Designing a minibinder for a putative transcriptional regulator

The target is a putative DNA-binding transcriptional regulator from Alphaproteobacteria.

Target sequence: MRAVTVAGMSMSVFHRRFKAITGLSPLQYQKHIRLHDARRRLITKRSEAATVAYAVGYESVSQFSREYKRLFGAPPRQDAGRQSIVAPAP

Starting minibinder, 94 residues: SEDERLDRQILKVLDALAELIKSAIAKGKKKAATGAKKYIGIVVGILEKRYGEVPKIRKITEKLKSAVENEPPTKTFLEKSLKYVKQIEKAIMS

Predicted starting complex, target first:
Amino acid sequence: MRAVTVAGMSMSVFHRRFKAITGLSPLQYQKHIRLHDARRRLITKRSEAATVAYAVGYESVSQFSREYKRLFGAPPRQDAGRQSIVAPAP
Amino acid sequence: SEDERLDRQILKVLDALAELIKSAIAKGKKKAATGAKKYIGIVVGILEKRYGEVPKIRKITEKLKSAVENEPPTKTFLEKSLKYVKQIEKAIMS
Repeated sequence: MRAVTVAGMSMSVFHRRFKAITGLSPLQYQKHIRLHDARRRLITKRSEAATVAYAVGYESVSQFSREYKRLFGAPPRQDAGRQSIVAPAP
Repeated sequence: SEDERLDRQILKVLDALAELIKSAIAKGKKKAATGAKKYIGIVVGILEKRYGEVPKIRKITEKLKSAVENEPPTKTFLEKSLKYVKQIEKAIMS
């Protein structure tokens, strides 16, 4: 093994390490953040799916619904109704 | 526990982020600083998701978020960000 000049962490090394630690690329993680924020709004505020989609930065309610379903297993309206019925009062 | 596992994961992310910030400071190049700022913003999202209900950590995270949103990627911004990252690490470990 050759000694290598220590230069600190590069952006590409950080990207790889981020993915190794979290299981997601930085871009994939940003999408997850948006969808988790959306789910919180739908459940806690009982907001309409279209309103929430635009609030978290989607330009298309259809795209929002597809990505939401992919992550949470159900479309936004169905998931929000299920969570609201089951969730206990604080 | 799952919370302890997640805290260890986030500490590893913060260590890597601190090294990225230190490298960007040392390089002194706008491209490196701009890239570091991007990844700081992503990590703020992780911290908000995990520690949004932990007031001590949330308060520091909000300061870091504000810096990301309002400041250009300068050496001053990077030094401030590194300080907040270290404060957050300490708060998680306490």

Nothing here has been tested in an assay, so every structure and every effect on binding is a model's prediction.

The first variant makes the substitution L6F in the binder's first helix, and it outperforms the starting design in silico. The leucine has no consistent contact with the target, whereas the phenylalanine lies against target Y29, I33 and H36. A broad aromatic ring probably suits this patch of rings and hydrocarbon better than the smaller leucine. Nearby, binder D3 gains a salt bridge with target R40. L6F is kept, and this design becomes the parent, the one that new variants are built on and compared with.

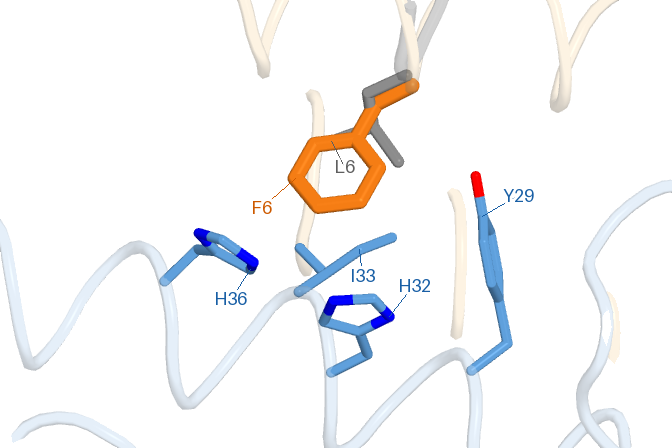
L6F, with the old side chain in gray laid onto the new pose, the new one in orange, and target Y29, H32, I33 and H36 in blue. Dashes in these pictures mark polar contacts in a single prediction; the text goes by what most predictions agree on, which may be fewer bonds.

With V13L, two turns along the same helix, the modelled interface deteriorates. The valine sits against target F18 and I21, and the leucine reaches F14 and R17 as well. But the binder shifts on the target: its E2 and F6 lose target H36, and its D3 loses the salt bridge to R40. The extra bulk seems to be accommodated at the expense of the start of the helix, so V13 stays.

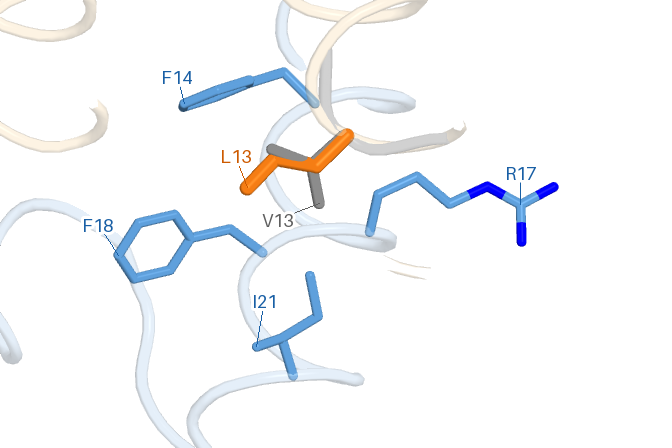
V13L beside target F14, R17, F18 and I21, with the old binder laid onto the new pose.

F6Q puts a polar amide at binder position 6, and by the model this variant is less likely to bind than the parent. Glutamine holds none of the ring's contacts with target Y29, I33 and H36, and finds no steady replacement. Both leucine and glutamine thus fail to engage this patch, which suggests that it rewards a large, flat, nonpolar surface. The parent keeps F6.

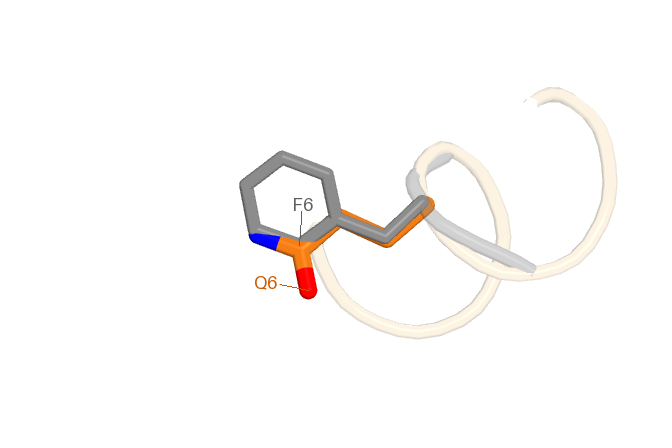
F6Q, with the old binder laid onto the new pose.

The next variant, I10Y in the first helix, underperforms in silico. The isoleucine rests against target Y29, and the tyrosine keeps that contact while adding a hydrogen bond to it. However, binder F6 comes away from Y29, binder E2 leaves target H36, and the salt bridge from binder D3 to target R40 disappears. These losses apparently outweigh the gains, and the substitution is dropped.

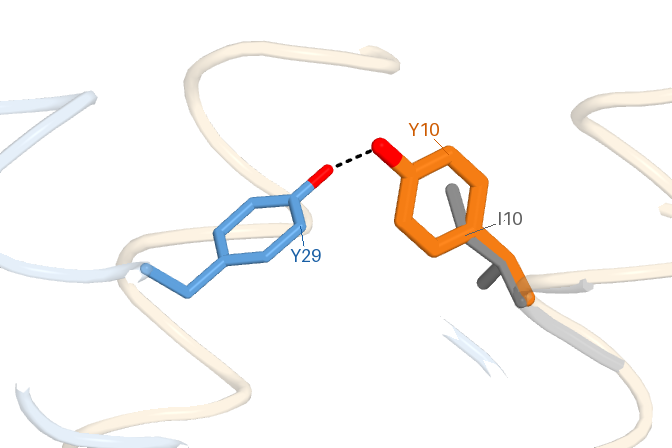
I10Y and target Y29, with the old binder laid onto the new pose.

In the binder's second helix, R50M makes the modelled interface deteriorate sharply. Arginine and methionine both lie against target I33, and the only contact lost is between binder I42 and target P26. The substitution does remove a positive charge, but the contacts do not explain so large a drop. R50 is retained.

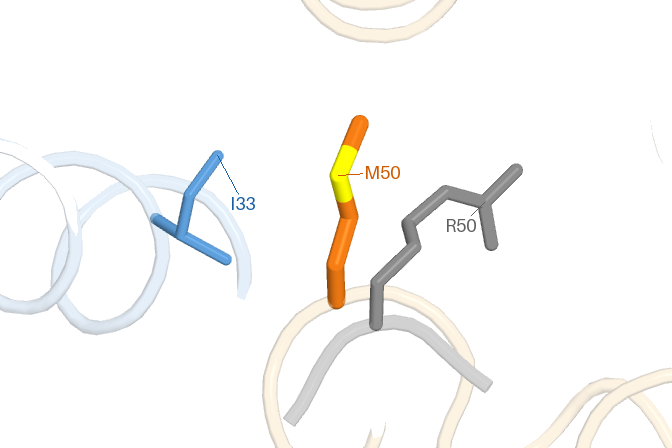
R50M next to target I33.

E2R reverses a charge near the binder's N-terminus, and the model rates the variant less likely to bind. The glutamate touches target H36, while the arginine has no lasting partner. Binder F6 also loses target I33 and H36, and binder D3 loses its salt bridge. A positive side chain may be unwelcome near a target helix that carries R40 and R41. The parent is unchanged.

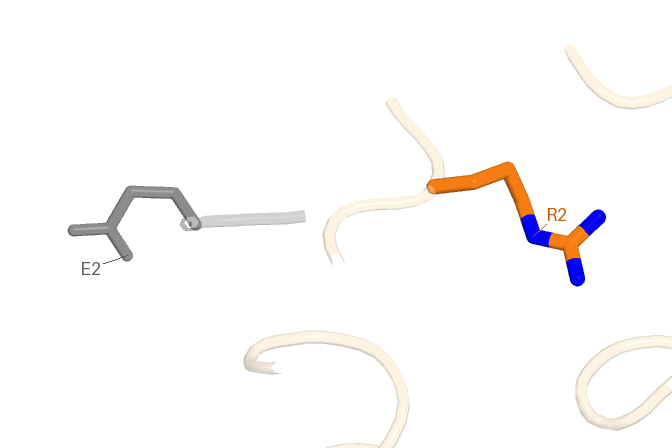
E2R, with the old binder laid onto the new pose.

Q9L, in the first helix, underperforms the parent by a wide margin in silico. The glutamine fits against target I21, T22 and Y29 and forms a hydrogen bond with Y29. With leucine there, the model cannot place the binder on the target with confidence, so there are no reliable new contacts to compare. A branched, nonpolar side chain may fit this partly polar site poorly, though that is only a guess. Q9 stays.

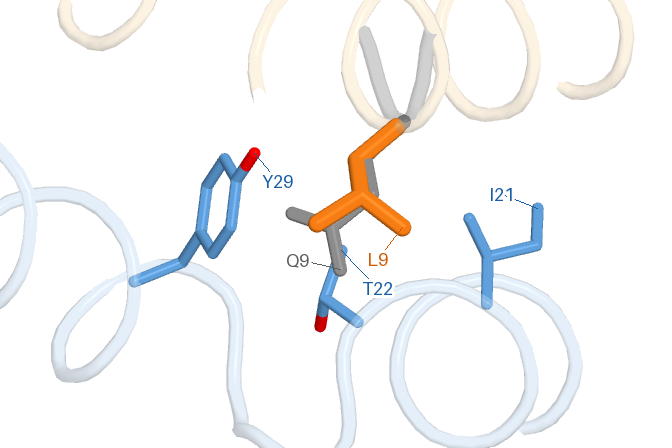
Q9L laid onto the parent's pose, with target I21, T22 and Y29.

When binder position 10 takes a long, charged side chain in I10R, the modelled interface deteriorates. Arginine trades the isoleucine's packing against target Y29 for a hydrogen bond to the same residue. The losses match those seen with tyrosine: binder E2, D3 and F6 give up target H36, R40 and Y29, respectively. Both results suggest that a larger, polar residue here disturbs its neighbours by more than a hydrogen bond can repay. I10 is kept.

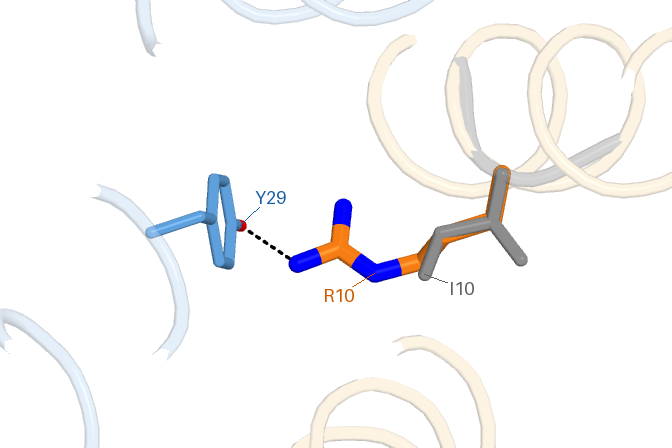
I10R and target Y29, with the old binder laid onto the new pose.

I46A shortens a side chain in the second helix and leaves the design much less likely to bind, by the model. The isoleucine spans target F18, Y29 and Q30, but alanine reaches only Y29. Across in the first helix, binder F6 loses its packing on target Y29 and binder Q9 its hydrogen bond to it. The isoleucine probably supplies hydrophobic bulk that helps seat both helices, and it remains in the parent.

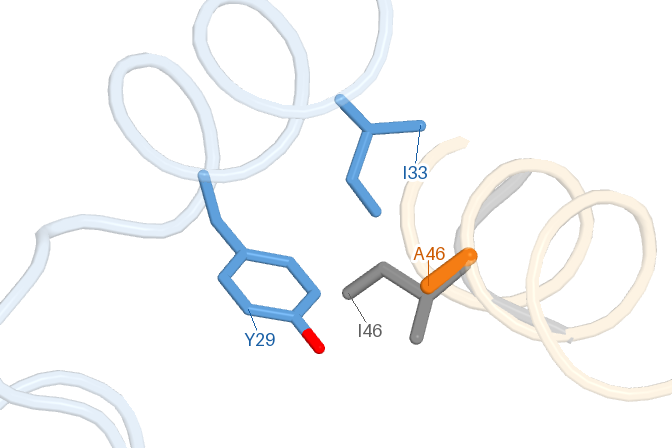
I46A near target Y29 and I33, with the old binder laid onto the new pose.

A16L lengthens a side chain in the first helix, and the modelled interface improves. Alanine touches only target F14, while leucine extends to M9, F14, R17, F18 and I21. It appears to fill a largely hydrophobic space that a methyl group leaves open. Elsewhere, binder V13 gives up target I21, and binder E53 gains a salt bridge with target R41. Leucine reaches much the same target surface from position 13, where it shifts the pose, so the direction of approach seems to matter. A16L joins L6F in the new parent.

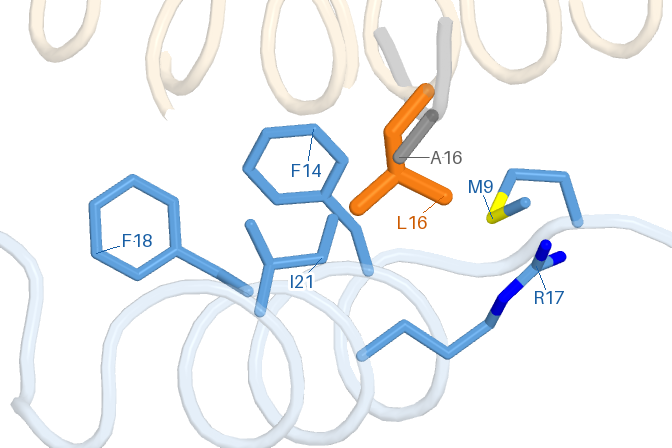
A16L among target M9, F14, R17, F18 and I21.

K27R, toward the far end of the first helix, performs about as well as this parent in silico. The lysine donates a hydrogen bond to the backbone of target M9, whereas the arginine leans on target V6. The charge is conserved, and one peripheral contact seems to be worth about as much as the other. The substitution is not carried forward.

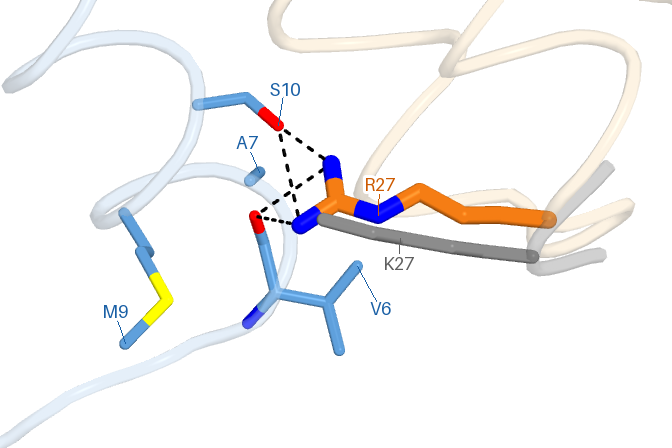
K27R with target V6, A7, M9 and S10.

K49G removes a side chain from the second helix, giving a variant that the model finds more likely to bind. The lysine holds its positive charge close to target R34, which is also positive. Glycine only grazes target I33 and D37, so the benefit probably comes from relieving that repulsion. Other contacts adjust too. Binder F6 gains target H32, binder Y39 gains target P26, and binder E53 forms a salt bridge with target K45, while binder E2 and R50 let go of target H36 and I33. Glycine usually destabilizes a helix, and with no other replacement tried, it is unclear whether glycine itself is needed. The parent now carries L6F, A16L and K49G.

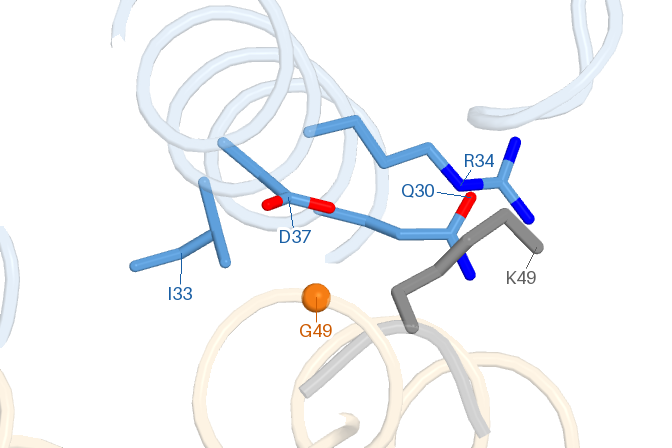
K49G facing target Q30, I33, R34 and D37.

With Q9P, the modelled interface neither improves nor deteriorates appreciably. The binder's glutamine lies against target T22 and Y29 and hydrogen bonds to Y29. Proline merely brushes I21 and Y29, and binder F6 loses Y29 as well. The contacts do not explain why this is tolerated, especially from a residue that tends to disrupt helices. The result does imply that the hydrogen bond is dispensable in this parent, so its loss alone is a doubtful explanation for Q9L, which was made on an earlier one. The parent keeps its glutamine.

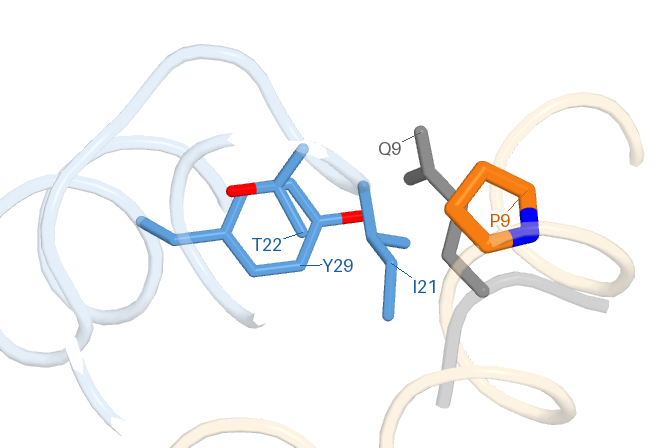
Q9P beside target I21, T22 and Y29.

K12D reverses a charge in the first helix, and by the model the variant is about as likely to bind as the parent. Lysine and aspartate both touch target I21. That partner is uncharged, which may be why the sign of the charge matters little. K12 stays.

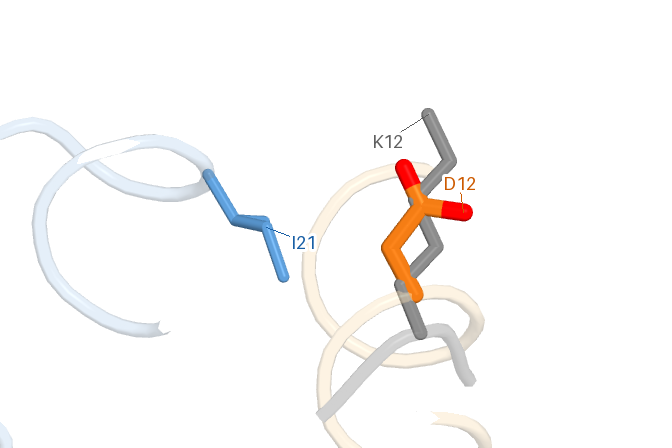
K12D next to target I21.

A26M, late in the first helix, comes out roughly level with the parent in silico. Neither alanine nor methionine makes a persistent contact with the target, so the added hydrophobic surface seems to go unused. Binder F6 loses target Y29 without an evident cost. The substitution is not adopted.

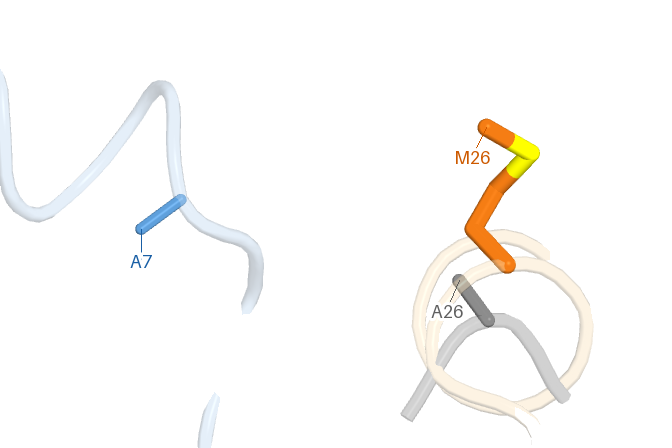
A26M near target A7.

E62T, in the binder's third helix, leaves the quality of the modelled interface about the same. Neither side chain engages the target. Elsewhere, binder E19 gains a salt bridge with target R17 and binder S23 loses a hydrogen bond to the backbone of target V6, changes that may offset each other or simply matter little. The parent retains E62.

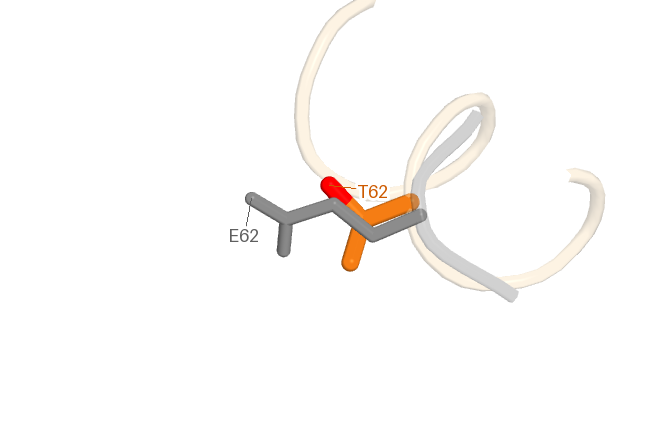
Close-up of E62T on the binder.

The best design overall carries L6F, A16L and K49G. It far outperforms the starting design in silico, and the model is confident in its interface.

Final sequence: SEDERFDRQILKVLDLLAELIKSAIAKGKKKAATGAKKYIGIVVGILEGRYGEVPKIRKITEKLKSAVENEPPTKTFLEKSLKYVKQIEKAIMS

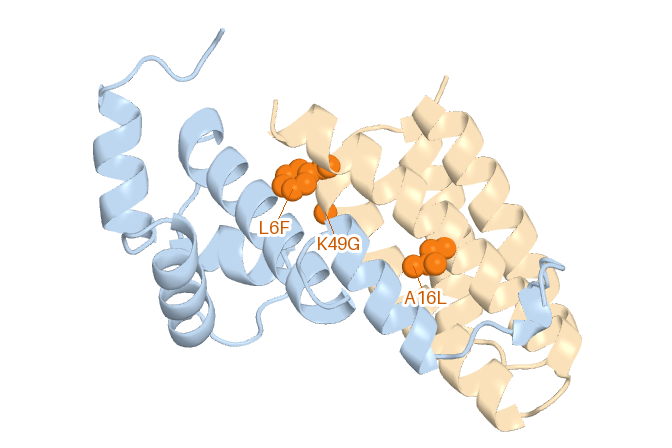
The final complex, with the target in pale blue, the binder in pale orange, and the substitutions L6F, A16L and K49G as orange spheres.

For this target, the predictions favor a binder that lays two helices across a mostly hydrophobic surface, with side chains sized to fit. In the first helix, that means an aromatic ring at position 6 against target Y29, H32, I33 and H36, and a leucine at 16 among target M9, F14, R17, F18 and I21. Compact hydrophobic residues do best at binder positions 10 and 13. In the second helix, position 46 needs bulk like isoleucine's against target F18, Y29 and Q30. Binder L17, L20, Y39 and I42 extend the modelled packing, although none of them was varied.

Around that core, the predictions favor charges that complement the target's basic residues, with binder D3 pairing with target R40 and binder E53 with target K45. At the other end, binder S23 and K27 hydrogen bond to the target's backbone. Glutamine at binder position 9 and arginine at 50 are the cautious choices, since leucine and methionine, respectively, do much worse there for reasons that remain unclear. Binder positions 12, 26, 27 and 62 tolerate the substitutions tried. The model disfavors a positive charge at 2 or 49, a smaller side chain at 46, and larger ones at 10 or 13, where a local contact is gained while the start of the first helix loses its hold.